# Side-chain variation in a minibinder against a histidine phosphatase family protein

The target was a histidine phosphatase family protein.

Target sequence: MGEIILVRHGQANSGAQDEESYDKLSDLGHQQAKWLGAYFAKRENSFDRVISGNLRRHRETAAGLGYADPGIDPRLNEMDYFNLGRALEEVHGVPFPGPDEFADHVPQVMEAWHRAEIMGVETFQSFEDRVIGVLQEAAAPGVRVLCVTSGGVIGMIIRHLLALDPTRMAHILLPIMNTSVHRVHVTPRGPILAGYNAIPHLDHADRAHAVTHY

Starting binder sequence: SREEYRRLLEEGIRHIKQAAHRYDALMKEPGVTEEEAEEALRMLIRVYRRARRHARLVRKAERTGDDSLMPEILRLRRAYLEALEELLRARQ

In silico complex, binder last:
Amino acid sequence: MGEIILVRHGQANSGAQDEESYDKLSDLGHQQAKWLGAYFAKRENSFDRVISGNLRRHRETAAGLGYADPGIDPRLNEMDYFNLGRALEEVHGVPFPGPDEFADHVPQVMEAWHRAEIMGVETFQSFEDRVIGVLQEAAAPGVRVLCVTSGGVIGMIIRHLLALDPTRMAHILLPIMNTSVHRVHVTPRGPILAGYNAIPHLDHADRAHAVTHY
Amino acid sequence: SREEYRRLLEEGIRHIKQAAHRYDALMKEPGVTEEEAEEALRMLIRVYRRARRHARLVRKAERTGDDSLMPEILRLRRAYLEALEELLRARQ
Repeated sequence: MGEIILVRHGQANSGAQDEESYDKLSDLGHQQAKWLGAYFAKRENSFDRVISGNLRRHRETAAGLGYADPGIDPRLNEMDYFNLGRALEEVHGVPFPGPDEFADHVPQVMEAWHRAEIMGVETFQSFEDRVIGVLQEAAAPGVRVLCVTSGGVIGMIIRHLLALDPTRMAHILLPIMNTSVHRVHVTPRGPILAGYNAIPHLDHADRAHAVTHY
Repeated sequence: SREEYRRLLEEGIRHIKQAAHRYDALMKEPGVTEEEAEEALRMLIRVYRRARRHARLVRKAERTGDDSLMPEILRLRRAYLEALEELLRARQ
């Protein structure tokens, strides 16, 4: 049975106000990745393929997992949420959110983007097509693929597997934790979701501070 | 008037959707080269950037009641429509 393991990048520079400044792991993010790498080394069979988005936070997470030279696939790169949020504000008058407002904001972005009323740097369909393209290419019997990526990409994959509408896609991606593990089993009837948002490497009393969402 | 500003915003959304749908259709056409795909994306981004500037100014005029912004609003509308026409004609 084949398996696709999706890992969200470690904690990034969460205080940043643009994508360039955001795109690096914090010290905690590096530690989260190292703990997950140690967990995989003890608890998992080897992976046949390791691929990463080409964003810095993706590559640094892969290195922390123990993979300094993963295959690079830009189709695993995150959506440009800052640009989408600006578009929603300019087109629909929805204010750009503060930290406590993302839960109400993300569904609105996903819905407007899905309706093609806004665009950041790509259409919703283009984002969906590139993400599902990776899923389809990685889904092979007897092959275990590790993908280092972001919450929006993981959310799109889950939306595809479970036929979620855009609001429910937003609901599934919002709680995704840094370095969380998501599992897709490749079966004769197609890929199925087998694990969501797991943090076994952080399930320790002395690591509770390392459970982060951004 | 406020109704006129609302109609301009709604029209802008319809044109944004038209641009996105045209781009998505182009990407599914047989024989699209990488160079053609990159050019279509640049055209789409141009439409969106211009339409966003237009929408921002319309919202300002609506919020402030400043009808003196109408000449610039119409100039921005013409600019995004020109970009849209280029995209609609792509690969024809």

All structures and effects on binding described here were inferred by computation rather than measured.

## 1. K17R

K17R, in helix 1 of the binder, was predicted to improve binding over the starting design. Lys17 had rested against the target's loop residues Ala116 and Glu117, forming a salt bridge with the latter. Arg17 kept both neighbours but exchanged the bridge for a hydrogen bond to the backbone of target Arg115, perhaps through its longer reach. Elsewhere, binder Tyr48 gained contact with target Gly120, and binder Arg52 lost its packing against target Glu90. The variant became the incumbent.

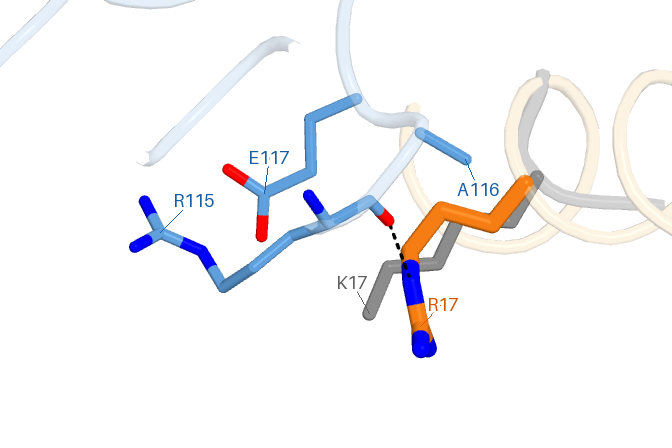
K17R, with the old side chain in gray, the new one in orange, and target Arg115, Ala116 and Glu117 in blue. Only one of the repeated predictions is pictured each time, with dashes for its possible hydrogen bonds; the discussion ignores those that don't recur across predictions.

## 2. D24V

Predicted binding was far weaker with D24V, in helix 1. Binder Asp24 had hydrogen-bonded to target Thr123 and lain against Gln125, whereas valine, whose side chain cannot form hydrogen bonds, found no lasting partner. Contacts also rearranged along helix 2, but the loss of this polar anchor was the likeliest cause. Asp24 was retained.

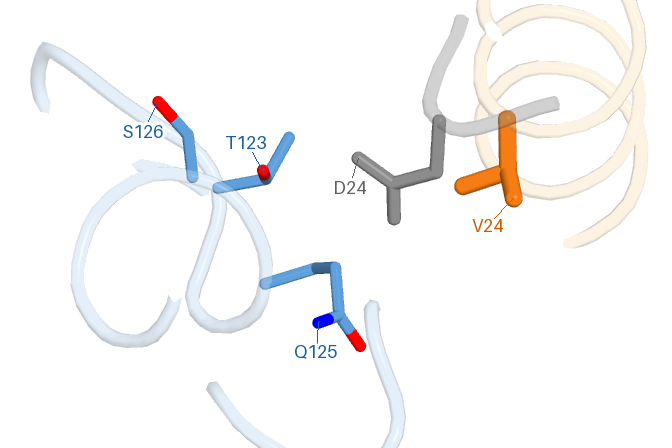
D24V beside target Thr123, Gln125 and Ser126.

## 3. R17S

R17S was predicted to be strongly deleterious. The binder's serine hydrogen-bonded to the backbone of target Ala116 but lost the arginine's contacts with Arg115 and Glu117. These local differences did not by themselves establish why the penalty was so large. The incumbent stood.

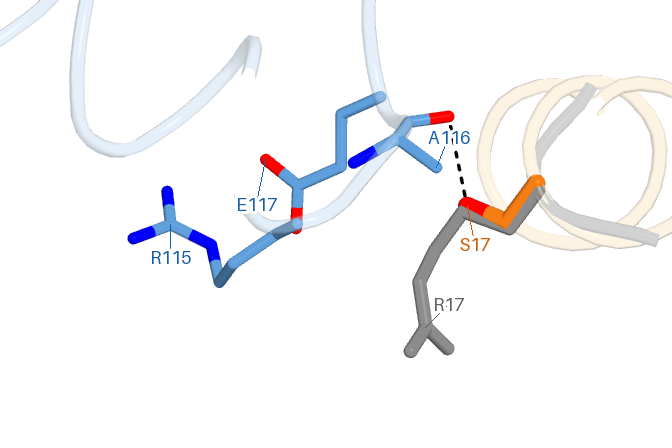
R17S with target Arg115, Ala116 and Glu117.

## 4. H21M

The helix 1 mutation H21M was predicted to impair binding and was discarded. Binder His21 had only grazed target Ala116, and methionine made no persistent contact. A distant hydrogen bond between binder Arg59 and the backbone of target Glu90 also disappeared, but the contacts offered no clear explanation.

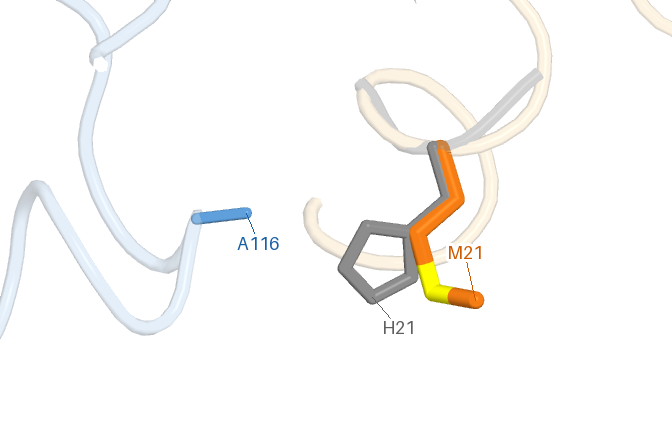
H21M near target Ala116.

## 5. A20F

With A20F, also in helix 1, predicted binding was weaker than the incumbent's. Binder Ala20 had scarcely reached target Ala116 and Thr123; phenylalanine spread across the loop from Ala116 to Met119 and met Thr123. Binder Tyr48 meanwhile lost contact with target Gly120, suggesting that the bulky ring disturbed the loop's fit against helix 2. Alanine was kept.

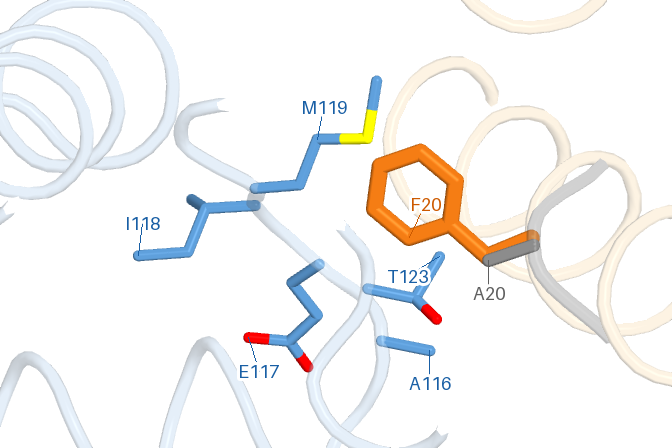
A20F against target Ala116, Glu117, Ile118, Met119 and Thr123.

## 6. A55V

A55V, in helix 2, was predicted to be beneficial. Binder Ala55 had merely brushed Glu90 and Val91 on a target helix, whereas valine settled against Val91. This hydrophobic contact apparently outweighed the loss of binder Arg59's hydrogen bonds to the backbone of that helix and of binder Tyr48's contact with target Gly120. The mutation joined K17R in the incumbent.

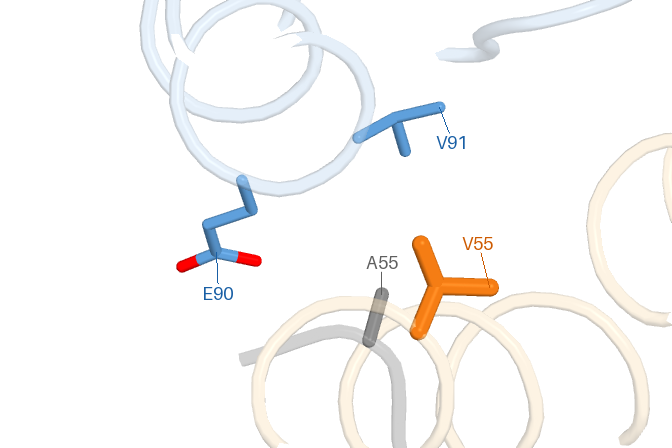
A55V opposite target Glu90 and Val91.

## 7. M27R

Predicted binding became stronger with M27R, in helix 1. Binder Met27 had made no sustained contact. Arginine hydrogen-bonded to the backbone of target Gln125, lay against Ser126 and formed a salt bridge with Asp129. A long, positively charged side chain appeared to suit this polar, acidic patch of target helix, and the mutation was carried forward.

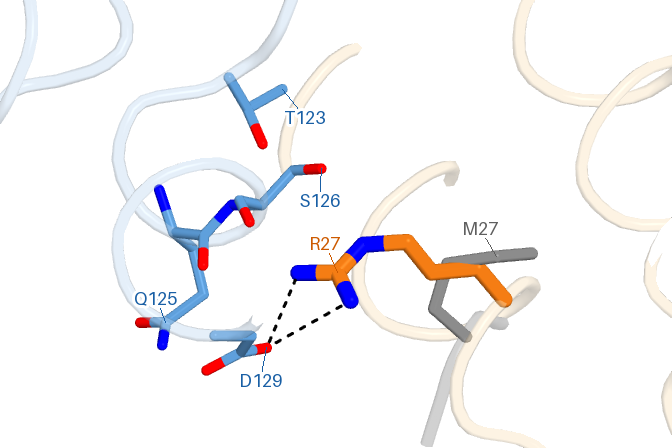
M27R with target Thr123, Gln125, Ser126 and Asp129.

## 8. R27P

R27P was predicted to impair binding severely. Proline gave up the contacts with target Gln125, Ser126 and Asp129, and binder Tyr48 lost its hydrogen bond to the backbone of target Met119. Lacking an amide hydrogen, proline may also have distorted helix 1. The incumbent kept Arg27.

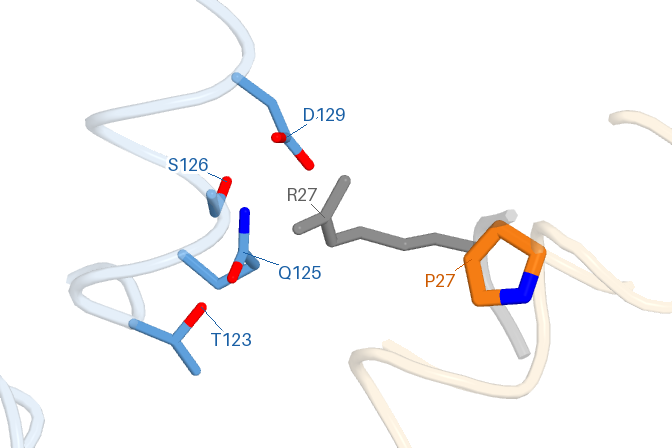
R27P beside target Thr123, Gln125, Ser126 and Asp129.

## 9. K28R

The conservative helix 1 mutation K28R was predicted to be neutral. Binder Arg28 preserved the lysine's salt bridge with target Asp129 and added contact with Gln125. Either positive side chain seemed sufficient, and Lys28 remained.

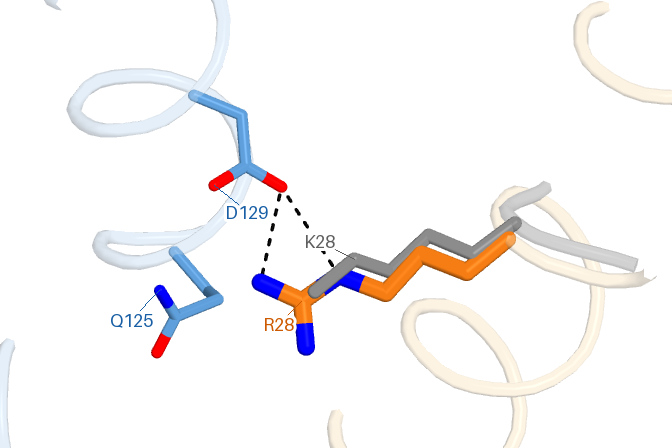
K28R with target Gln125 and Asp129.

## 10. R52L

R52L, in helix 2, left predicted binding essentially unchanged. Binder Arg52 had hydrogen-bonded to target Asn83, contacted Ala87 and formed a salt bridge with Glu90. Leucine only skimmed target Glu90 and Val91, and binder Arg59 lost contact with target His92. Arg52's polar bonds may have contributed little net energy, given the cost of removing water from charged groups. The mutation was not adopted.

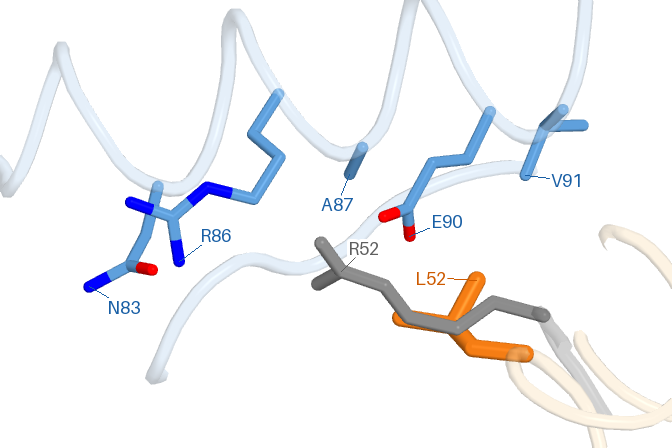
R52L facing target Asn83, Arg86, Ala87, Glu90 and Val91.

## 11. R17M

Predicted binding was much weaker after R17M. The binder shifted on the target, and its methionine lay against target Leu193 and Tyr196 instead of the loop from Arg115 to Glu117. A long hydrophobic side chain may have favored a different placement, although the movement prevented a simple local explanation. The incumbent was unchanged.

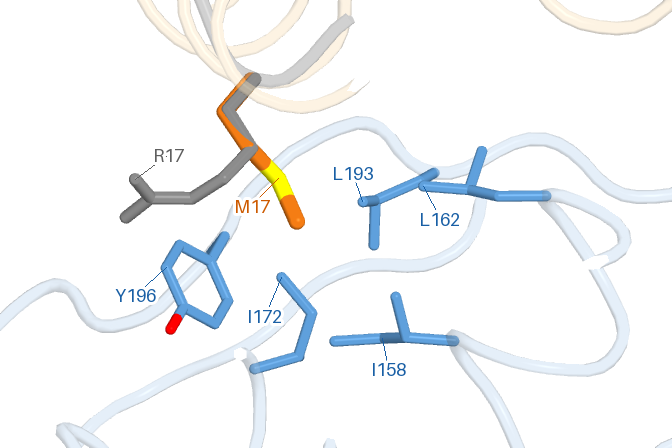
R17M, with the old binder laid onto the new pose, among target Ile158, Leu162, Ile172, Leu193 and Tyr196.

## 12. R27E

The charge reversal R27E was predicted to be deleterious and was set aside. Glutamate lost the arginine's contacts and placed a negative charge near target Asp129, probably turning attraction into repulsion. Binder Tyr23 also parted from target Thr123, and binder Arg52 lost its hydrogen bond to target Asn83.

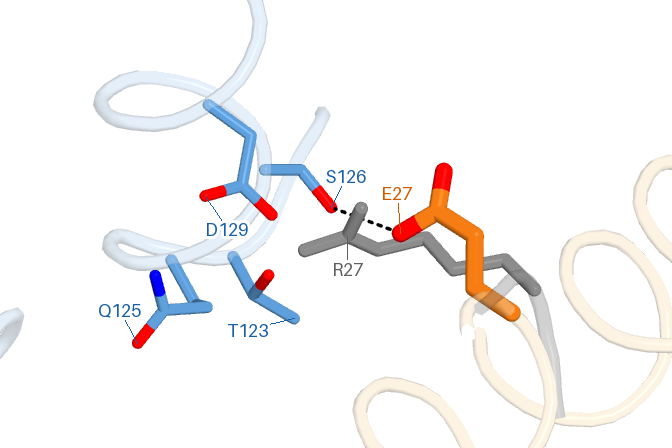
R27E near target Thr123, Gln125, Ser126 and Asp129.

## 13. L41T

L41T, in helix 2, had no appreciable effect on predicted binding. Binder Leu41 had made only glancing contact with target Val121, and threonine had no steady partner, consistent with a peripheral position. Binder Tyr48 gained a hydrogen bond to the backbone of target Gly120 without evident benefit. Leu41 stayed.

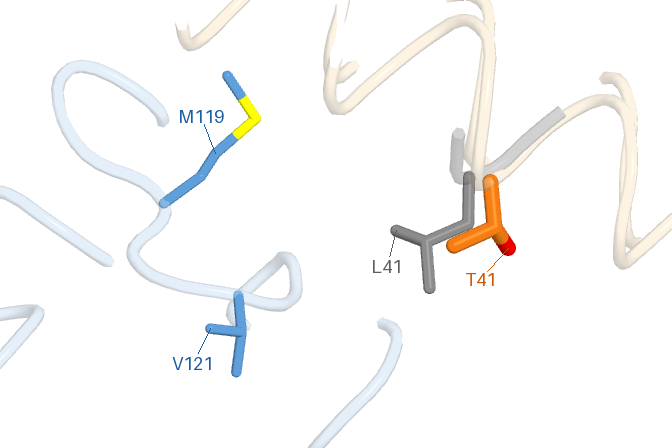
L41T with target Met119 and Val121.

## 14. R27L

R27L was predicted to impair binding. Like the original methionine, leucine failed to engage the target, and the hydrogen bond from binder Arg52 to target Asn83 was lost as well. Because leucine is well suited to helices, the penalty pointed to the missing polar interactions of binder Arg27, which was retained.

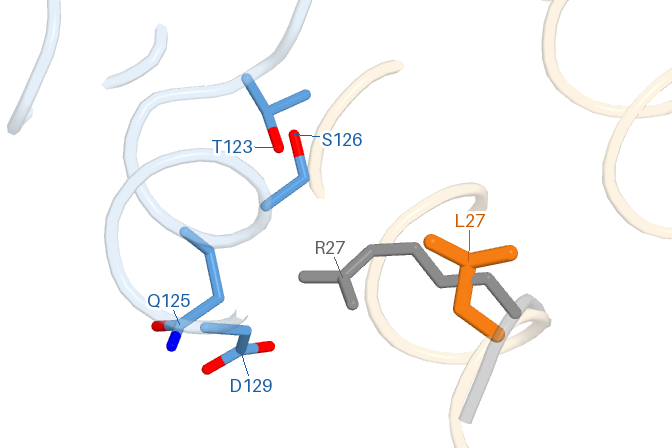
R27L opposite target Thr123, Gln125, Ser126 and Asp129.

## 15. R17A

R17A was predicted to be neutral, and the incumbent stood. Binder Ala17 lost contact with target Arg115 and Glu117 but stayed against Ala116, forming a hydrogen bond between the two backbones. The arginine's reach therefore seemed dispensable in this design. Serine had made similar contacts yet fared far worse, albeit before A55V and M27R were present; the contacts did not explain the difference.

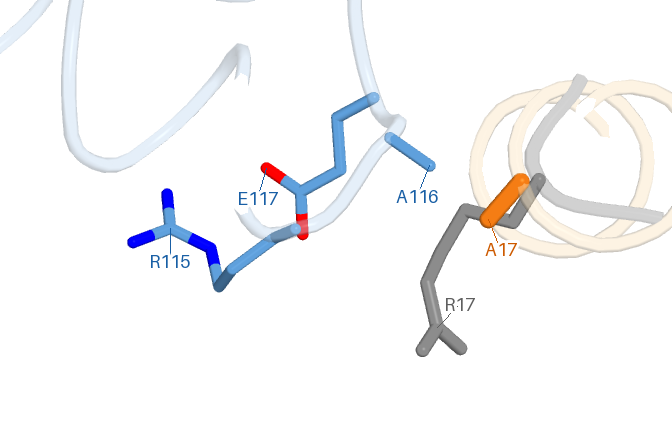
R17A beside target Arg115, Ala116 and Glu117.

## The final design

The best design overall combined K17R, A55V and M27R. Its predicted binding was far stronger than that of the starting design, and its interface was modelled with confidence.

Final binder sequence: SREEYRRLLEEGIRHIRQAAHRYDALRKEPGVTEEEAEEALRMLIRVYRRARRHVRLVRKAERTGDDSLMPEILRLRRAYLEALEELLRARQ

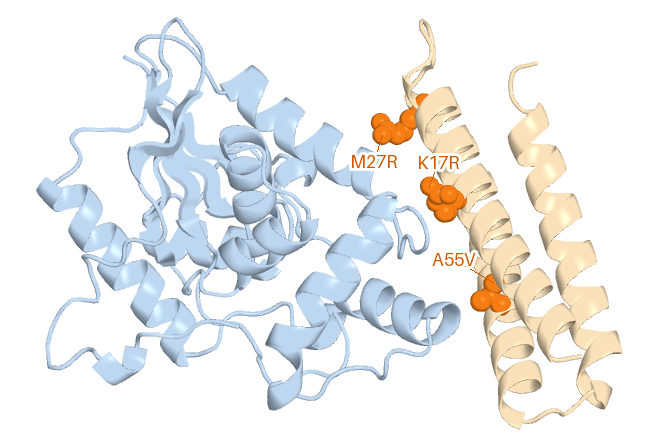
The final complex, with the target in pale blue, the binder in pale orange, and the side chains introduced by K17R, M27R and A55V as orange spheres.

## What the predictions favored

On helix 1, the predictions favored a hydrogen-bonding aspartate at binder position 24, facing target Thr123, and arginine at 27, facing target Asp129, supported by lysine or arginine at 28. At position 17, beside target Ala116, arginine was preferred to lysine, although alanine served about as well as arginine in the final background.

On helix 2, they favored a compact hydrophobic valine at position 55 against target Val91, while positions 41 and 52 tolerated the replacements tried. Binder Ile13, Ile16, Tyr23, Leu44 and Tyr48 lined the target loop from Glu117 to Thr123 with hydrophobic and aromatic side chains, and binder Arg56 and Arg59 met the target helix from Glu90 to His92. None of these was varied, so their importance was inferred from contacts alone.

The predictions argued against valine at binder position 24, a bulky ring at 20, methionine at 21, and serine or methionine at 17. At position 27, they disfavored hydrophobic or acidic side chains and, most strongly, proline.